User: The target is the outer membrane autotransporter from Conexibacter woesei.

Target sequence: MVTASKFLTRNSRHAALALGTTGALCAGALAGSASAAISPDPYSASTDTGSLTLRSLFGTTNCAMSGVSVRLSGTGAGASGAISAARFGRCSGPVTAVNLGLAGSTIGVTIVGDAPASAMGTATFTNVLFVTYNVLGGTCLYQGALTGRVANGASAVTVAGTLSLYRQIGSNACASAESVTLTLSTGATISW

Starting binder: SLKELEEKYAKKFDDADKNYEKQKKLYESGKADYDLSAEGLYEFYKKVKERLREEFEKEKAEL

This is the structural model for those sequences.
């Protein structure tokens, strides 16, 4: 009599190994691994690119992004991971420079298909923290989350949302909120 | 008090003016190193002062 508690030591042909007798495992593998929610999996790069648009009552700013460090892993229903670094190029508009928030912080990335193999899914970027520097001497910290729709098989993701002013340093020239659009371009194929 | 509020906002308006004049001098000397035009700088400054006025009137109404 082999108890369920020793299920972990199954080894014969392991019949358990053969395994196809555990249809849930085979089905789970088929459902999760065959479609590879990301390719390569895991995905890791430090040279990804993107673009950032900030809109406030003070005007519109556009910055290129480069040197973006991205890590993504497949989840079966999509992908998850983080953005841990980015450089922002010369910005046009009232904001002249942007940095990712505080040292050690990362942007959380979650991508989930609407359904298995569906045409579309949703990307959510969380813990988004930007430091902006504007022409009138404002250092402005914004925080929030961004969401967007993503096609199955895409390599690029566009997310948008409103980030709220968390802290103002220097001149009183920070907008209370920024309407943000962020496009991240990766070398991954993101699918579900 | 009203007097404290007026002093608070007088300082904010003065700081805005000083920041604008600093940047305006950089534009006039050709040393401004960013993609915002001189006209854009003035419009940004004007909108900052409009927002400060609105904030002042709102706080004043709450006294």
């Amino acid at each position: 009599m082999v108890t369920a508690s020793k299920f972990l030591t199954r080894n014969s042909r392991h019949a358990a190994l053969a395994l196809g007798t555990t249809g849930a495992l085979c089905a789970g593998a088929l459902a999760g691994s065959a479609s590879a929610a990301i390719s390569p999996d895991p995905y890791s790069a430090s040279t990804d690119t993107g673009s950032l648009t900030l809109r406030s009552l003070f005007g519109t700013t556009n910055c290129a992004m480069s040197g973006v460090s991205v890590r993504l892993s497949g989840t079966g229903a999509g992908a998850s991971g983080a953005i841990s670094a980015a450089r922002f190029g010369r910005c046009s508009g009232p904001v002249t420079a942007v940095n990712l928030g505080l040292a050690g912080s990362t942007i959380g990335v979650t991508i989930v298909g609407d359904a298995p193999a569906s045409a579309m899914g949703t990307a959510t970027f969380t813990n988004v923290l930007f430091v902006t520097y504007n022409v009138l001497g404002g250092t402005c910290l914004y925080q929030g989350a961004l969401t967007g729709r993503v096609a199955n098989g895409a390599s690029a993701v566009t997310v948008a949302g409103t980030l709220s002013l968390y802290r103002q340093i220097g001149s009183n020239a920070c907008a209370s909120a920024e309407s943000v659009t962020l496009t991240l371009s990766t070398g991954a194929t993101i699918s579900w | 008090s009203l007097k404290e509020l007026e002093e608070k906002y007088a300082k904010k308006f003065d700081d805005a003016d000083k920041n604008y004049e600093k940047q305006k001098k950089l534009y006039e000397s050709g040393k401004a190193d960013y993609d915002l035009s001189a006209e854009g700088l003035y419009e940004f400054y004007k909108k900052v002062k409009e927002r400060l006025r609105e904030e002042f009137e709102k706080e004043k109404a709450e006294l």

All structures and binding outcomes here are computed predictions, not measurements.

Is K12Q/Y20L/L36E/E55R favourable or unfavourable for binding?

Advisor: Strongly unfavourable, by prediction. In the starting binder, loop residue Leu36 rests against target Gly93 and Val135, while Lys12 and Glu55 graze target Asn172 and Tyr20 grazes target Leu136. The variant cannot be placed reliably. A charge beside nonpolar Val135 may be costly, though no replacement is isolated.

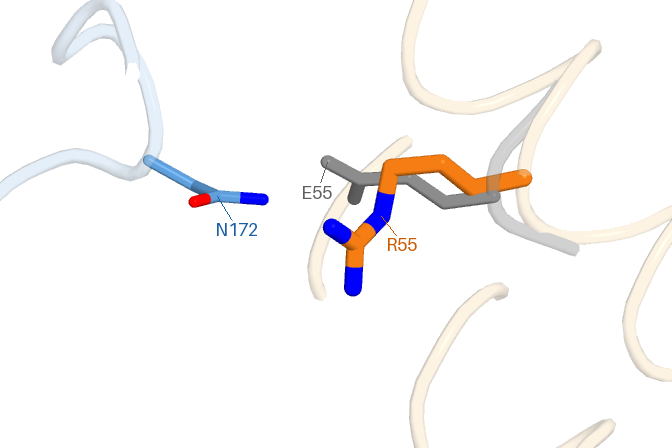
E55R overlaid on the baseline pose near target Asn172, with the old side chain gray, the new orange and target residues blue. These views use one predicted model apiece and draw its polar contacts as dashes; the text follows the consensus of the predictions, so the two can differ.

User: Suppose A16I is introduced. What happens to binding?

Advisor: It is predicted to weaken greatly. Neither alanine nor isoleucine at this first-helix position touches the target steadily, yet the binder docks differently. Direct contacts don't explain the loss.

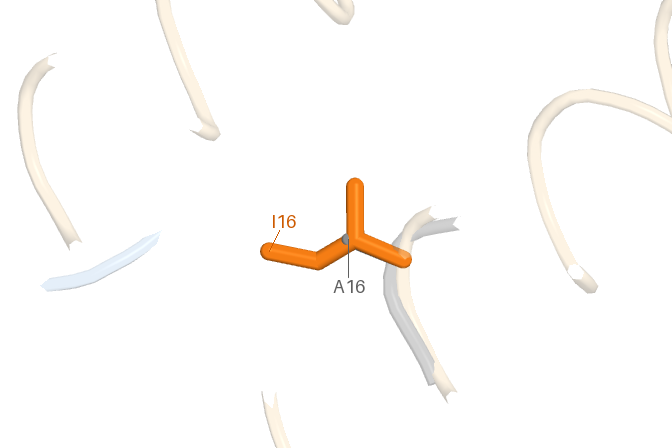
A16I, with the old binder overlaid on the new pose.

User: Which direction does affinity move with D33R/K47Y?

Advisor: Sharply downward, in the prediction. Binder Asp33 forms a salt bridge with target Arg90, and Lys47, in the second helix, lies against target Phe58. The variant finds no dependable pose, perhaps partly because the two arginines repel.

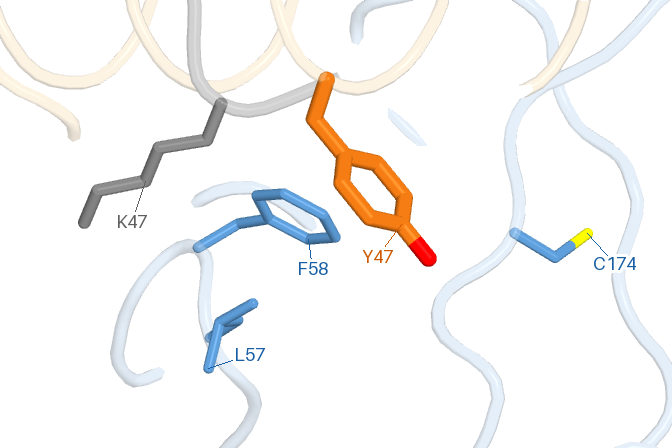
K47Y with target Leu57, Phe58 and Cys174.

User: Is binding better after D35P/L36R, or not?

Advisor: No, it is predicted to be far worse. Binder Asp35 pairs with target Arg90 and touches Ser92. Proline removes that charge and constrains the loop, while arginine puts a charge where Leu36 meets target Val135. Either could explain why the docking becomes uncertain.

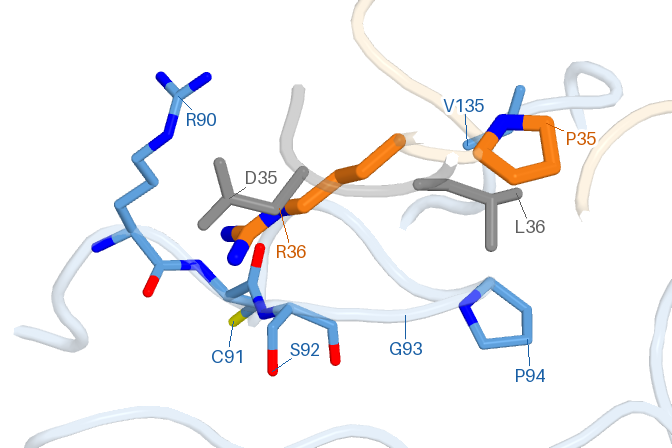
D35P/L36R overlaid on the baseline pose, with target Arg90, Ser92, Gly93 and Val135.

User: State whether L36F/V48Y is favourable or unfavourable.

Advisor: Very unfavourable, as modelled. Binder Val48 fits against target Phe58 and Ala173, and Leu36 against target Gly93 and Val135. No convincing complex emerges, so one or both sites may lack room for a ring.

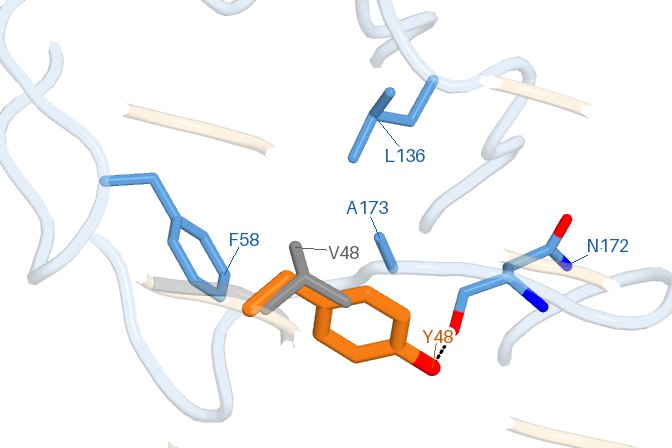
V48Y with target Phe58, Leu136, Asn172 and Ala173.

User: Suppose the binder carries Y20D/R51M. What happens?

Advisor: Predicted binding weakens severely. Binder Arg51 leans on target Phe58 and hydrogen-bonds to the backbone of Asn172 and Cys174. Methionine cannot donate those bonds, and binder Asp20 brings charge near target Leu136. With no trustworthy pose, the cause stays open.

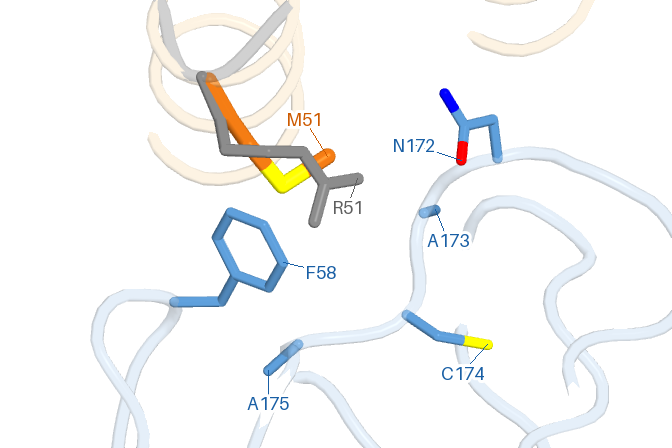
R51M overlaid on the baseline pose, with target Phe58, Asn172 and Cys174.

User: Which way does affinity move with F44Q/R51D?

Advisor: Far downward, by prediction. Binder Phe44 sits centrally, among target Phe58, Pro94, Asn134, Val135 and Leu136. Glutamine probably suits this largely hydrophobic patch poorly, and aspartate lacks the reach and donor groups of binder Arg51. The variant's placement is unresolved.

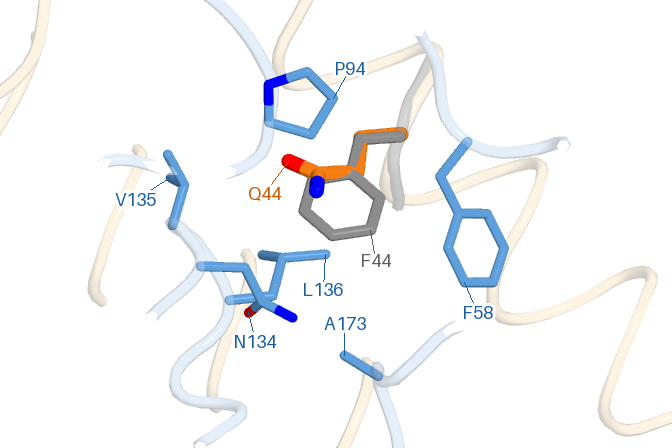
F44Q overlaid on the baseline pose, with target Phe58, Pro94, Val135 and Leu136.

User: Is binding better after R51K/E55F?

Advisor: No, it is computed to be much worse, with no settled pose. Lysine keeps binder Arg51's charge but may not reproduce its hydrogen bonds to the target backbone. Phenylalanine at 55 could also be responsible, adding hydrophobic bulk near polar target Asn172.

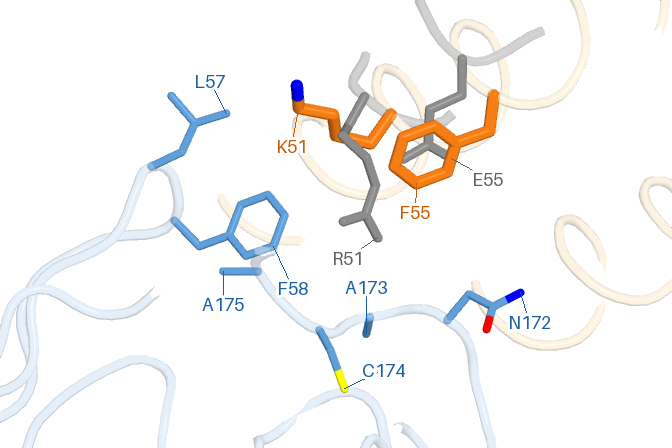
R51K/E55F with target Phe58, Asn172 and Cys174.

User: Is D35N/F44Q/K47D/R51D favourable or unfavourable?

Advisor: Heavily unfavourable in the prediction, which gives no reliable docking. Binder Phe44, Lys47 and Arg51 all touch target Phe58, and smaller polar or acidic groups presumably cover its ring poorly. Binder Asp35 also loses the charge that pairs with target Arg90.

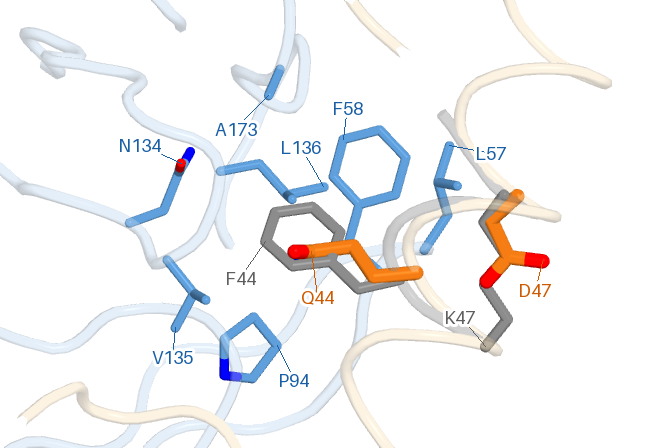
F44Q/K47D overlaid on the baseline pose, with target Phe58, Pro94 and Leu136.

User: Suppose D35N/R51Y is introduced. What happens to binding?

Advisor: It is expected to improve, and this becomes the baseline. Binder Asn35 trades the salt bridge for hydrogen bonds to target Arg90 and the Cys91 backbone, still touching Ser92. Binder Tyr51 gives up arginine's hydrogen bonds but covers target Leu57 as well as Phe58, a plausible match for an aromatic ring. Binder Asn19 also gains contact with target Leu136. Neither replacement can be credited alone.

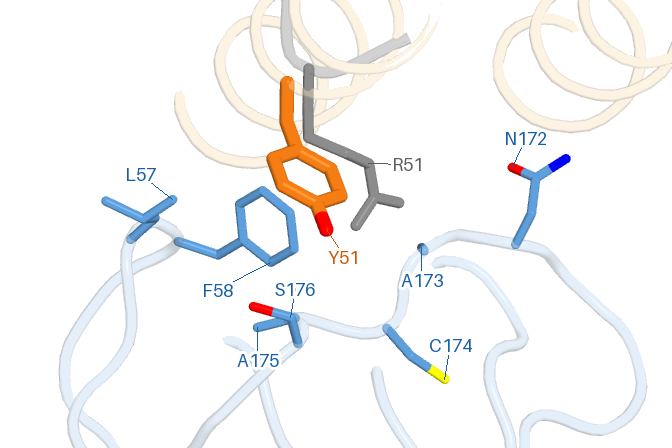
R51Y with target Leu57, Phe58, Asn172 and Cys174.

User: Which direction does affinity move with N19K?

Advisor: Upward, as modelled, so Lys19 joins the baseline. In the binder's first helix, Asn19 touches target Leu136 and hydrogen-bonds to its backbone and to Ser171. Lysine loses those bonds but rests against both residues. Its longer hydrocarbon stem may suit the leucine better.

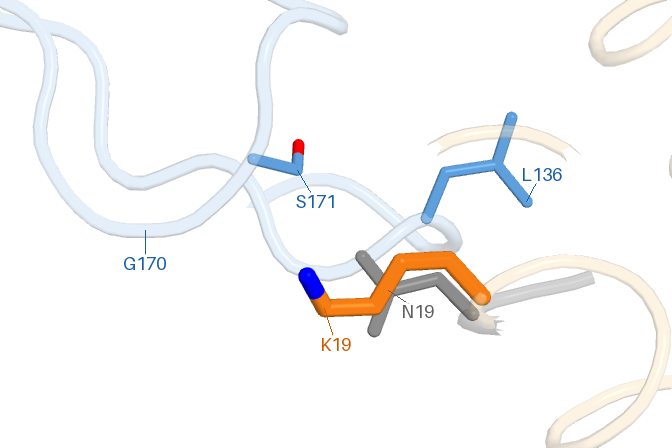
N19K with target Leu136, Gly170 and Ser171.

User: Is binding better after D33Y/N35W/L36N/L41A, or not?

Advisor: No, predicted binding is far worse, and the pose is uncertain. Binder Asp33 and Asn35 make polar bonds to target Arg90, while Leu36 and Leu41 cover target Val135. The replacements probably disrupt both kinds of contact.

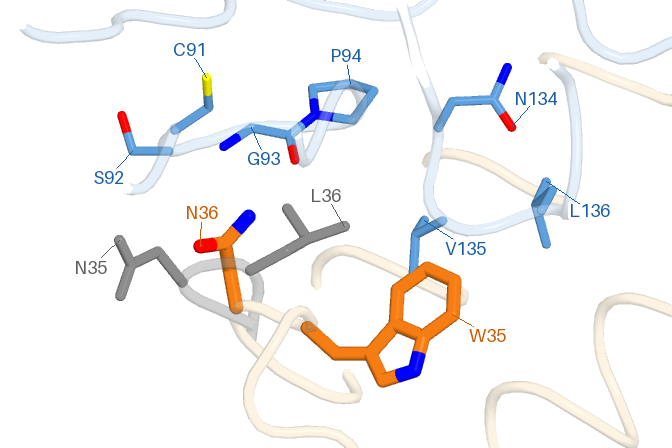
N35W/L36N overlaid on the baseline pose, with target Cys91, Ser92, Gly93 and Val135.

User: State whether F44M/K47F is favourable or unfavourable.

Advisor: Markedly unfavourable, by prediction, with no credible docking. Methionine is hydrophobic but may not fill the central patch as binder Phe44's flat ring does. Alternatively, a rigid ring replacing binder Lys47 may crowd target Phe58.

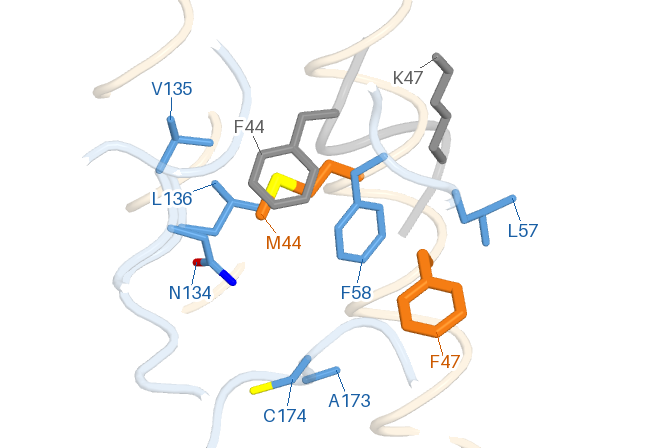
F44M/K47F with target Leu57, Phe58, Val135 and Leu136.

User: Suppose Y27V/L36I is made. What happens to binding?

Advisor: It is predicted to weaken greatly. Binder Ile36 still meets target Gly93 and Val135, while Val27 loses tyrosine's faint touch on that valine. Meanwhile, binder Asp33 and Asn35 lose their salt bridge and hydrogen bonds to target Arg90. Isoleucine's branching near the backbone might shift the loop, though its effect is not isolated.

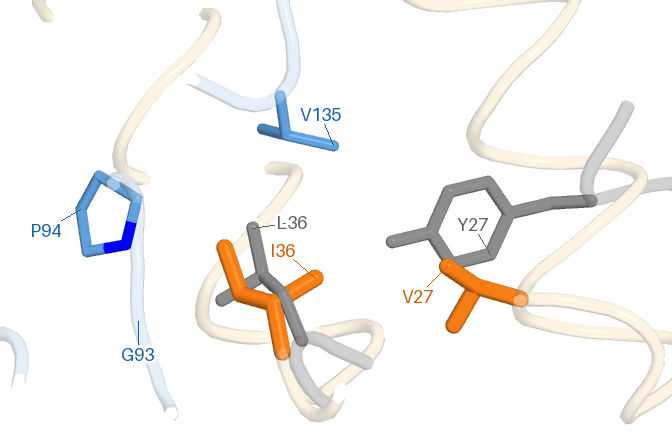
Y27V/L36I with target Gly93, Pro94 and Val135.

User: Which way does affinity move with Y34F?

Advisor: Downward, in the prediction. Binder Tyr34 touches target Thr96 and Val135 and makes a backbone hydrogen bond with Arg90. Phenylalanine keeps only the Val135 contact. Binder Asp33 and Asn35 also lose their bonds to target Arg90, although Lys19 gains contact with target Gly137. The hydroxyl seems to help position the loop.

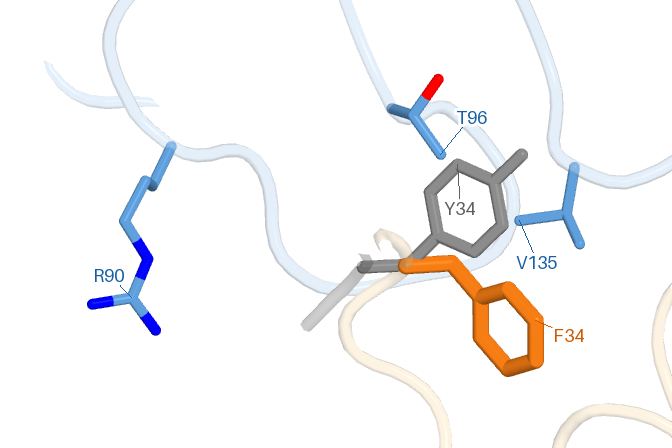
Y34F with target Arg90, Thr96 and Val135.

User: Is binding better after A16I/N35D/Y51M/R53K?

Advisor: Better, yes, as computed, making this the baseline. Binder Asp35 regains its salt bridge with target Arg90 in place of asparagine's hydrogen bonds, and Met51 keeps contact with target Phe58 but not Leu57. Binder Ile16 brushes target Leu136 and Ser171 through Ala173, Asp15 gains a hydrogen bond to target Ser171, and position 53 still makes no lasting contact.

No replacement earns sole credit. A16I and methionine at 51 both appear in earlier losing trials, so their effects probably depend on the surrounding sequence.

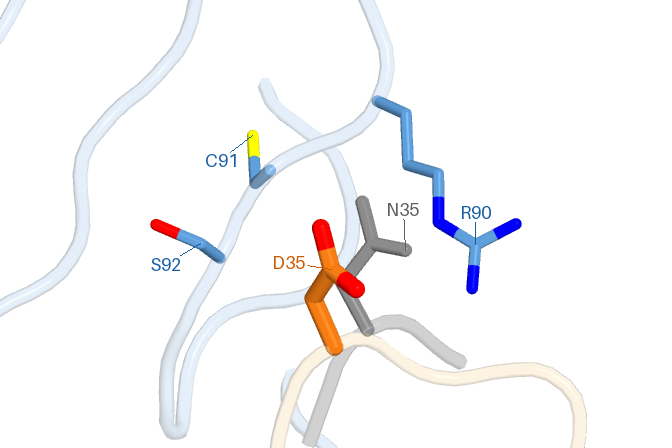
N35D with target Arg90, Cys91 and Ser92.

User: Is K19D/Y34N/L36T/M51I favourable or unfavourable?

Advisor: Strongly unfavourable, as modelled, leaving no clear pose. Binder Lys19 contacts target Leu136 and Ser171, Tyr34 and Leu36 cover target Val135, and Met51 meets target Phe58. Shorter, mostly polar side chains probably give up much of this hydrophobic packing.

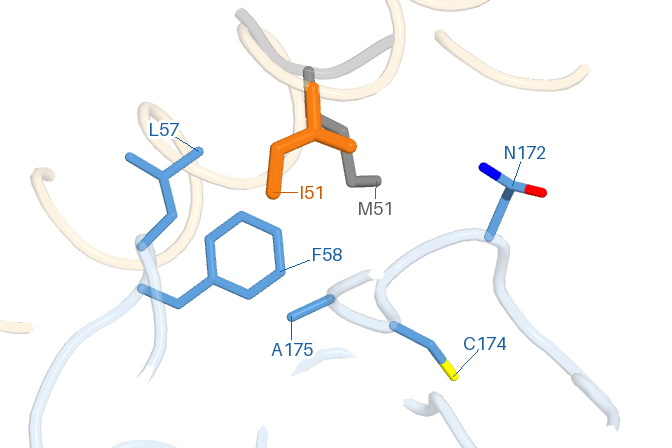
M51I overlaid on the baseline pose, with target Leu57, Phe58 and Cys174.

User: Suppose Q23H/Y27I is introduced. What happens to binding?

Advisor: It is predicted to improve, and both replacements are kept. Like glutamine, binder His23 touches target Val135 and hydrogen-bonds to its backbone, while position 27 has no steady contact before or after.

Elsewhere, binder Lys19 reaches target Gly137, Val48 reaches target Leu136, and Asp35 forms a backbone-to-backbone hydrogen bond with target Gly93. Binder Asp33 loses its salt bridge, and Leu41 and Phe44 leave target Val135. The gain may come indirectly, from the interface resettling.

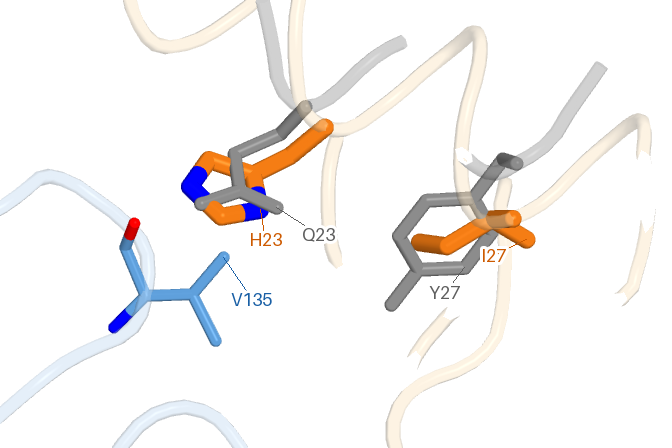
Q23H/Y27I with target Val135.

User: Which design is best overall, and what does this target want?

Advisor: The best carries A16I/N19K/Q23H/Y27I/R51M/R53K, with position 35 back at aspartate. It is predicted to bind far better than the start, with a confidently modelled interface.

Final binder: SLKELEEKYAKKFDDIDKKYEKHKKLIESGKADYDLSAEGLYEFYKKVKEMLKEEFEKEKAEL

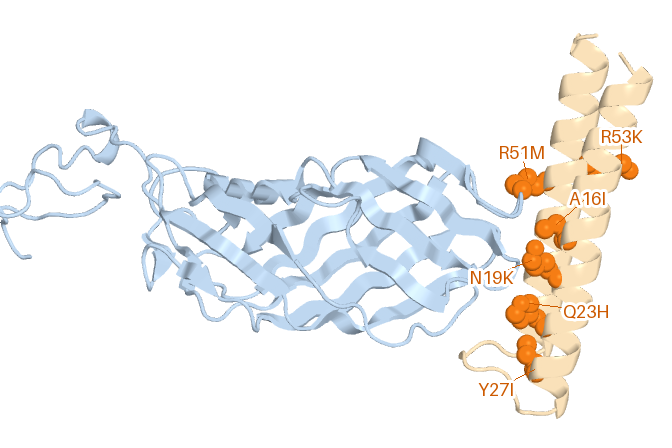
The final complex, with the target pale blue, the binder pale orange and side chains that differ from the start as orange spheres.

The predictions favor a hydrophobic centre, with binder Phe44 against target Phe58, Pro94 and Leu136, flanked by binder Leu41 and compact Val48. Binder Lys47 and methionine or tyrosine at 51 lay further nonpolar surface on target Phe58.

In the binder's loop, they favor Tyr34 with its hydroxyl, aspartate or asparagine at 35 near target Arg90 and Ser92, and Leu36 against target Val135. In the first helix, they favor a long lysine at 19 over target Leu136, with hydrogen-bonding side chains at 12, 15 and 23 for target Asn172, Ser171 and the Val135 backbone.

They argue against replacing binder Leu36 or Phe44, putting rings at 47 or 48, or placing acids beside target Phe58, although those warnings all rest on combined replacements.